Biochemist: The target is a bacterial MobA-like NTP transferase domain-containing protein: MQRITGILLAAGSGTRFGGNKLLASLDNGVAVGVKSVRQLRSVLEEVVVVIRPADADLQRLLAGESVILVPCPRAHEGMGASLACGIAAAHAADAWLIALADMPYISTPTLQQLAGALQAGRELVAPVYSGQRGHPVGFSSDYRTELLALPKTGGARSVLTRYENRITLVATNDPGILHDIDEQSDLPSPATS

The starting nanobody, numbered sequentially along its chain, is: QVQLAESGGGLVQAGGSLRLSCAASGRGANFNWMGWFRQAPGKERDFVAGIFIRYNITYYADSVKGRFTITRDNYKNTLYLQMDSLKPEDTAVYYCKGHYFVRGEGTSRDVWGQGTLVTVSS

Here is the predicted structure of the unmutated complex.
């Protein structure tokens, strides 16, 4: 049985948002970062969350969410460094499902399909909605060396591009695989009731 | 089903110590994470301490670091919270929480105990 570890990348700056977007509340009062954690945790046995080392508010927000918090000293170097921190922390995993913390709208069926493909032994998995490849993306541990050696920018996308012919594409009706929170207008409007 | 039962609460003077226990029972009580939360009167339930069991990684709220210690007895399947240097502001109902994954369903479960009261007098 394969051990699949979720790697949630949460060390981004959020500069256009005017603050830490992961702390902002969604329409049910749950913070963006908490929602993203709970999505991934609901379908995976283990989740590692990569954070900035000085992000005390995010650490406090997530400390009780049944996840492994990994402060990444190199997070300022870019997404590739953050991902390498997460892979190193999850070194015992047979596969990883790599997610972005600012994408809180991915559906449970989508996540279950991606995890299921990794459980079935697929080496690279990515979801597709309306012809567009999205997130999260999955890698078997065969790609450990490449993921640990990623350039500071580019993240997992560069590995997917290099090995495009090996990707198992998972068709989905889930637009959430393309939907990130980048600025205040991306949050749902306050509820009226 | 899977159940958690807290014990060890009580009345203690400031500066004193208590040890809380959380016994896990039921088929499938194979948690990957366990933790303690507390709820003071009129307050939200707050995180106190947690442990990710496979890697033995512990987390503590800032307010309890250096005073509280979370441990687990793998043989007894019991979670402990050693509370030292207790202060009146530690007065609360303390809850144990466990998290486990149901591989047949592809989903996770959270389980809460019913709580144990800790009162710290000045």
């Amino acid at each position: 049985m394969q051990r699949i570890t979720g790697i949630l990348l949460a060390a981004g700056s959020g500069t256009r948002f005017g603050g830490n977007k992961l702390l902002a509340s969604l329409d049910n009062g749950v913070a963006v970062g908490v929602k993203s954690v709970r999505q991934l945790r609901s379908v995976l046995e283990e989740v590692v969350v990569v954070i900035r080392p000085a992000d005390a508010d995010l650490q406090r927000l997530l400390a009780g969410e049944s996840v492994i918090l990994v402060p990444c000293p190199r997070a300022h170097e870019g997404m590739g460094a953050s991902l390498a921190c997460g892979i190193a922390a999850a070194h015992a995993a047979d596969a990883w499902l790599i997610a972005l913390a600012d994408m809180p709208y991915i559906s449970t069926p989508t996540l279950q399909q991606l995890a299921g493909a990794l459980q079935a032994g697929r080496e690279l998995v990515a979801p597709v909605y309306s012809g567009q490849r999205g997130h999260p993306v999955g890698f078997s541990s065969d790609y450990r060396t490449e993921l640990l050696a990623l350039p500071k920018t580019g993240g997992a996308r560069s590995v997917l591009t290099r090995y495009e012919n090996r990707i198992t594409l998972v068709a989905t009706n889930d637009p959430g695989i393309l939907h990130d929170i980048d600025e205040q207008s991306d949050l749902p409007s306050p509820a009226t009731s | 089903q899977v159940q958690l039962a807290e014990s060890g609460g009580g009345l203690v003077q400031a500066g004193g110590s208590l040890r809380l226990s959380c016994a896990a029972s039921g088929r499938g009580a194979n948690f990957n994470w366990m933790g303690w939360f507390r709820q003071a009167p009129g307050k939200e339930r707050d995180f106190v301490a947690g442990i990710f069991i496979r890697y033995n990684i512990t987390y503590y709220a800032d307010s309890v670091k250096g005073r509280f210690t979370i441990t687990r007895d793998n043989y007894k399947n019991t979670l402990y919270l050693q509370m030292d240097s207790l202060k009146p502001e530690d007065t609360a109902v303390y809850y144990c929480k466990g998290h486990y994954f149901v591989r047949g369903e592809g989903t996770s479960r959270d389980v809460w105990g019913q709580g144990t009261l800790v009162t710290v007098s000045s």

Structural biologist: Every structure and outcome here is a prediction, not an experimental measurement.

Biochemist: Does H99F push the binder's affinity up or down?

Structural biologist: Far down, by prediction. The binder's H99, in CDR3, rests against target R41 and S66. Phenylalanine removes the ring's polar nitrogens, but the variant has no reliable pose to show whether that is the cause.

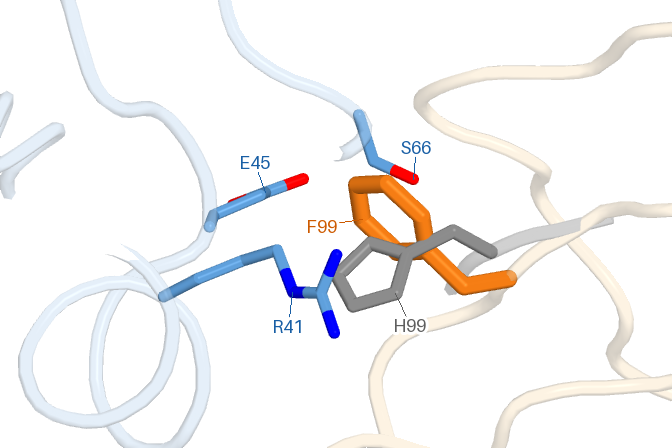
H99F overlaid on the earlier pose, with the old side chain gray, the new one orange and target R41, E45 and S66 blue. Only one of the repeated predictions is pictured each time, with dashes for its possible hydrogen bonds; the text follows the consensus of the predictions, so the two can differ.

Biochemist: How does W33H compare with the working design?

Structural biologist: Its predicted affinity falls far short. This CDR1 tryptophan covers target G64 and S66. The smaller histidine may give too little contact in this setting, though its placement is uncertain.

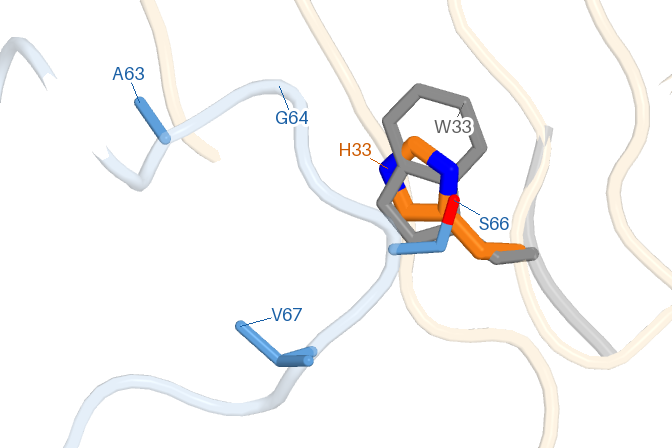
W33H on the earlier pose, beside target G64, S66 and V67.

Biochemist: Would G106S/S108N compromise the binder's hold?

Structural biologist: Yes, severely, as modelled. In CDR3, G106 grazes target S42, V43 and Q112, while S108 hydrogen-bonds to the backbones of target R41 and S42. No convincing pose emerges. Added bulk may crowd the loop, but either change could be responsible.

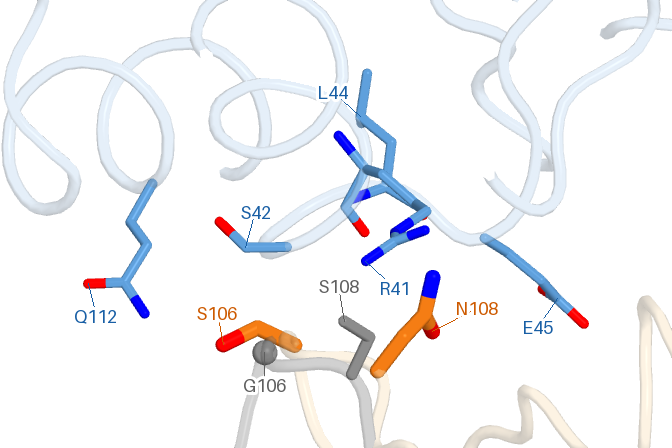
G106S/S108N on the earlier pose, near target R41, S42 and Q112.

Biochemist: Would I57Y make the binder better?

Structural biologist: Probably not; it is predicted to be much worse. I57, in CDR2, only brushes target I68, and that slight contact doesn't explain why the tyrosine variant cannot be placed reliably.

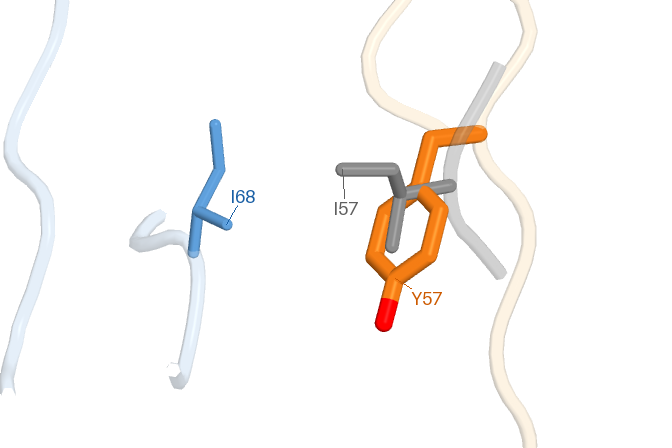
I57Y beside target I68.

Biochemist: Up, down, or flat: binding after W33Q/Y59F?

Structural biologist: Sharply down in the prediction, with no dependable pose. Glutamine removes the ring over target G64 and S66. Y59, in CDR2, touches target L69 and hydrogen-bonds to its backbone, presumably through the hydroxyl that phenylalanine lacks. Either loss could matter.

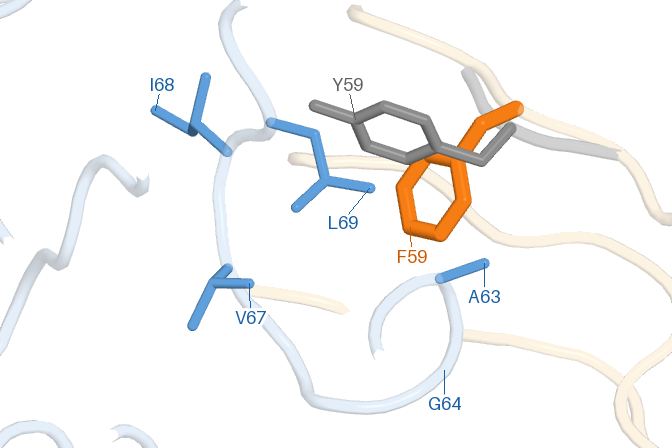
Y59F on the earlier pose, near target I68 and L69.

Biochemist: Does F52H/G104E bind less or more avidly than the working design?

Structural biologist: More avidly, by prediction, so both changes are kept. In CDR2, F52 lies against target E46 and I68, while histidine retains only I68. Binder position 104, in CDR3, has no steady contact before or after. The contacts don't explain the gain, and neither change can claim it alone.

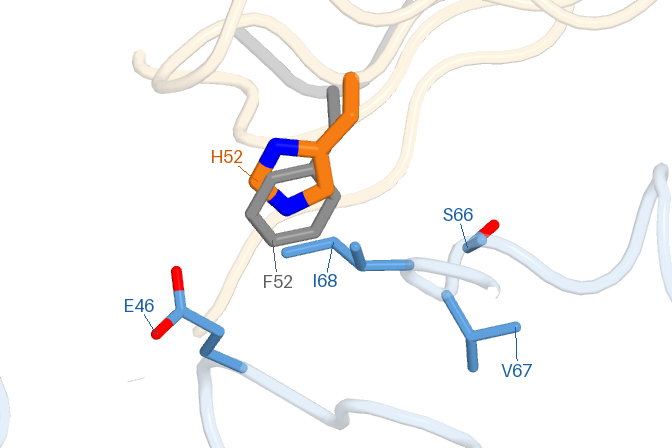
F52H beside target E46 and I68.

Biochemist: Which way does W33D/R54W push affinity?

Structural biologist: Steeply down, as computed. R54, in CDR2, forms a salt bridge with target E46 while sitting near the like-charged R3. Tryptophan cannot make that bridge, and aspartate replaces the ring over target G64 and S66 with a negative charge. Both could hurt, but the pose is unresolved.

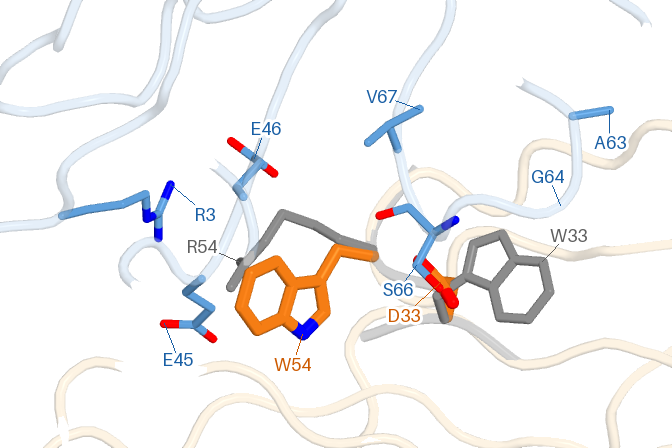
W33D/R54W on the earlier pose, with target R3, E46, G64 and S66.

Biochemist: How does W33Y/Y55F compare in affinity?

Structural biologist: It is predicted to match the working design closely, and isn't kept. Binder Y33 still meets target S66 but loses G64. In CDR2, F55 keeps target I68 but gives up tyrosine's packing and hydrogen bond with E46. Those contacts seem dispensable here, unless the changes offset each other.

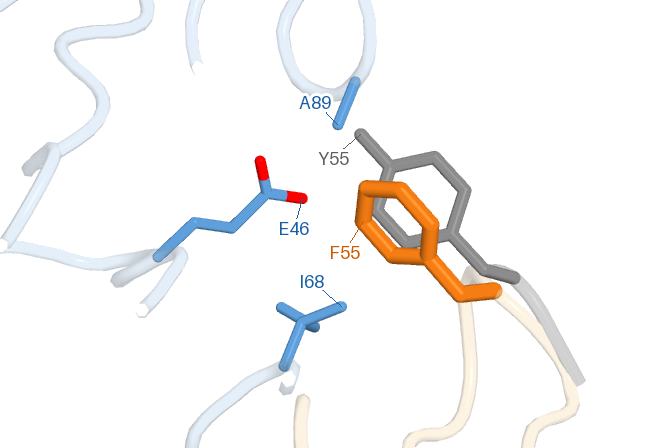
Y55F near target E46, I68 and A89.

Biochemist: Would H99F compromise the hold now that F52H/G104E is present?

Structural biologist: Unlikely; the modelled hold stays about the same, so the working design stands. Phenylalanine meets target R41 and S66 as histidine does, though binder N32 loses its hydrogen bond to the target's E45 backbone. Given the first round, this change's effect evidently depends on the surrounding sequence.

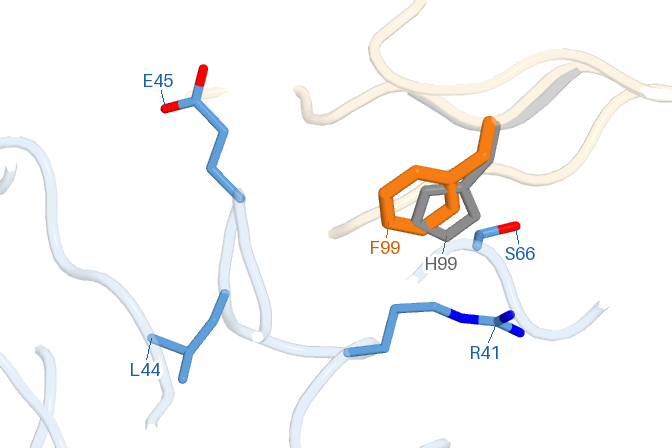
H99F beside target R41 and S66.

Biochemist: Would H99F/S108G make the binder better?

Structural biologist: Probably, yes; the prediction improves, and both are carried forward. F99 keeps the contacts with target R41 and S66. G108 loses serine's hydrogen bond to the R41 backbone but retains the backbone-to-backbone bond with target S42. Binder R54 also loses its bridge to target E46. Since H99F alone is neutral here, glycine appears to make the difference, perhaps by letting the loop settle more easily.

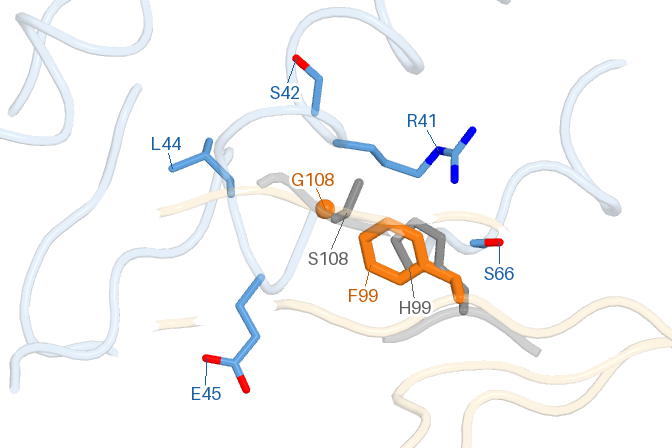
H99F/S108G with target R41, S42 and S66.

Biochemist: Up, down, or flat: binding after W33H on this working design?

Structural biologist: Up, by prediction, and it is kept. Where tryptophan covers target G64 and S66, histidine touches S66 and V67 and hydrogen-bonds to E46 and the S66 backbone. Binder H52 also gains a hydrogen bond to target E46, while binder Y55 lets go of it. This polar network may need H52, which would explain the second round's poor result, though the other retained changes could contribute.

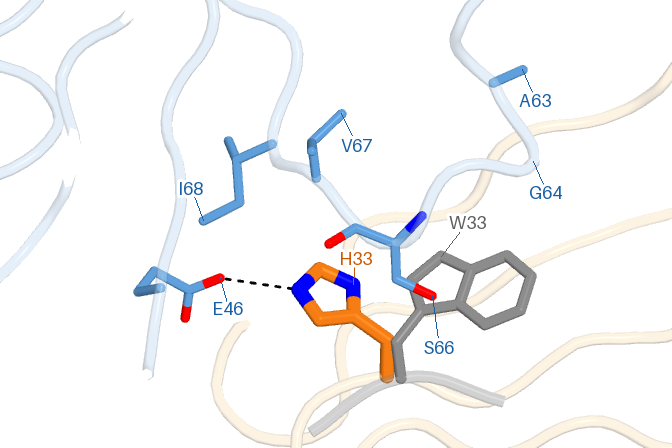
W33H beside target E46, S66 and V67.

Biochemist: Does G108D/D110I bind less or more avidly?

Structural biologist: Far less avidly, as modelled, with no trustworthy pose. Isoleucine cannot form the salt bridge between D110, in CDR3, and target R41. Aspartate adds bulk and charge where G108 bonds to the target's S42 backbone. Either could be costly.

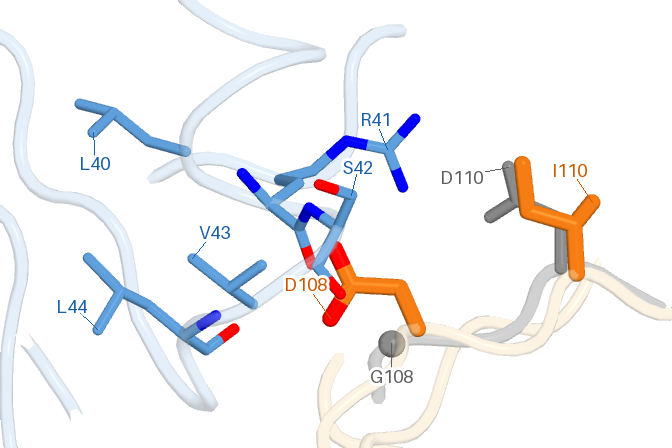
G108D/D110I on the earlier pose, near target R41 and S42.

Biochemist: Does F101I move affinity up or down?

Structural biologist: A long way down, by prediction. F101, in CDR3, lies across target V43, L44 and E45. Branched isoleucine may not cover that stretch as a flat ring does, although the variant's position is unclear.

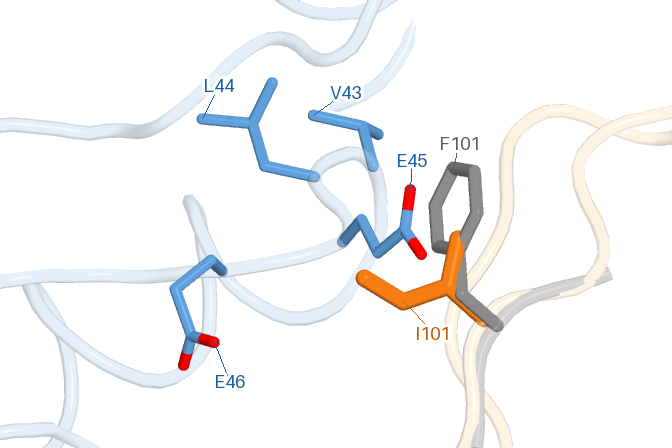
F101I on the earlier pose, with target V43, L44 and E45.

Biochemist: How does Y55W/F99K compare with the working design?

Structural biologist: Its expected affinity falls far short, and no clear pose remains. Tryptophan enlarges the ring touching target I68, and lysine puts a positive charge where F99 meets target R41 and S66. Crowding and repulsion are both plausible.

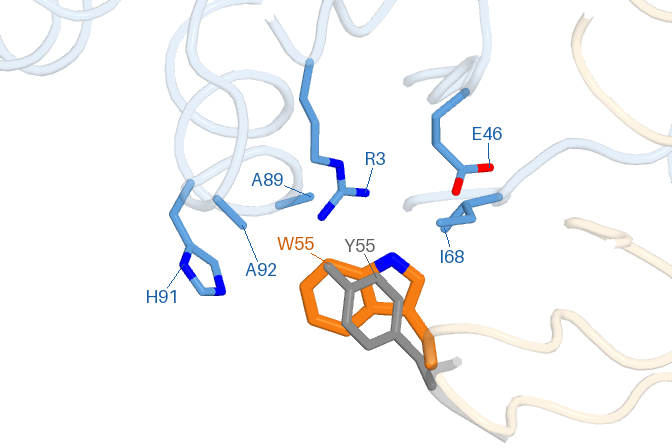
Y55W on the earlier pose, near target E46 and I68.

Biochemist: Would R54H/G106V compromise the hold?

Structural biologist: Yes, badly, in the prediction. H54 only grazes target R3, where arginine brings like charges together. V106 brushes target V43 and A115 instead of S42 and V43. The pose shifts, and binder N32 and H33 lose their hydrogen bonds to target E45 and E46, respectively. That may account for the drop, but neither change is isolated.

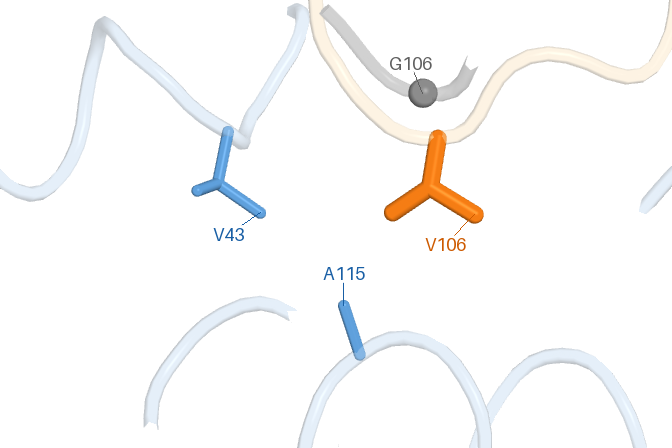
G106V beside target V43 and A115.

Biochemist: Which design comes out best overall?

Structural biologist: The one carrying W33H/F52H/H99F/G104E/S108G, predicted to be far better than the start: QVQLAESGGGLVQAGGSLRLSCAASGRGANFNHMGWFRQAPGKERDFVAGIHIRYNITYYADSVKGRFTITRDNYKNTLYLQMDSLKPEDTAVYYCKGFYFVREEGTGRDVWGQGTLVTVSS

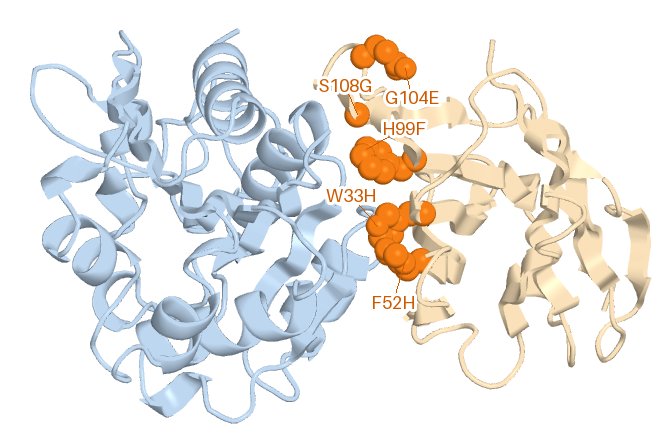
The final complex, with the target pale blue, the binder pale orange and side chains that differ from the start as orange spheres.

Biochemist: What does this target want from a binder?

Structural biologist: The predictions favor histidines at binder positions 33 and 52, sharing target E46, with H33 helping only alongside the other retained changes. In CDR3, they favor a ring at 99 against target R41 and S66, phenylalanine at 101 across target V43 to E45, and glycine at 108 beside target S42.

The best model also keeps hydrogen bonds from binder N32 and Y59 to the target backbone, and framework rings F37 and F47 over target G64. Binder D62, R103 and D110 form salt bridges with target R60, E45 and R41, respectively. None of these binder residues is varied alone.

The predictions argue against isoleucine at binder 101 and tyrosine at 57. Less certainly, because the changes come in pairs, they discourage larger side chains at 106 and 108, ringless residues at 33, lysine at 99, and replacing R54, Y59 or D110.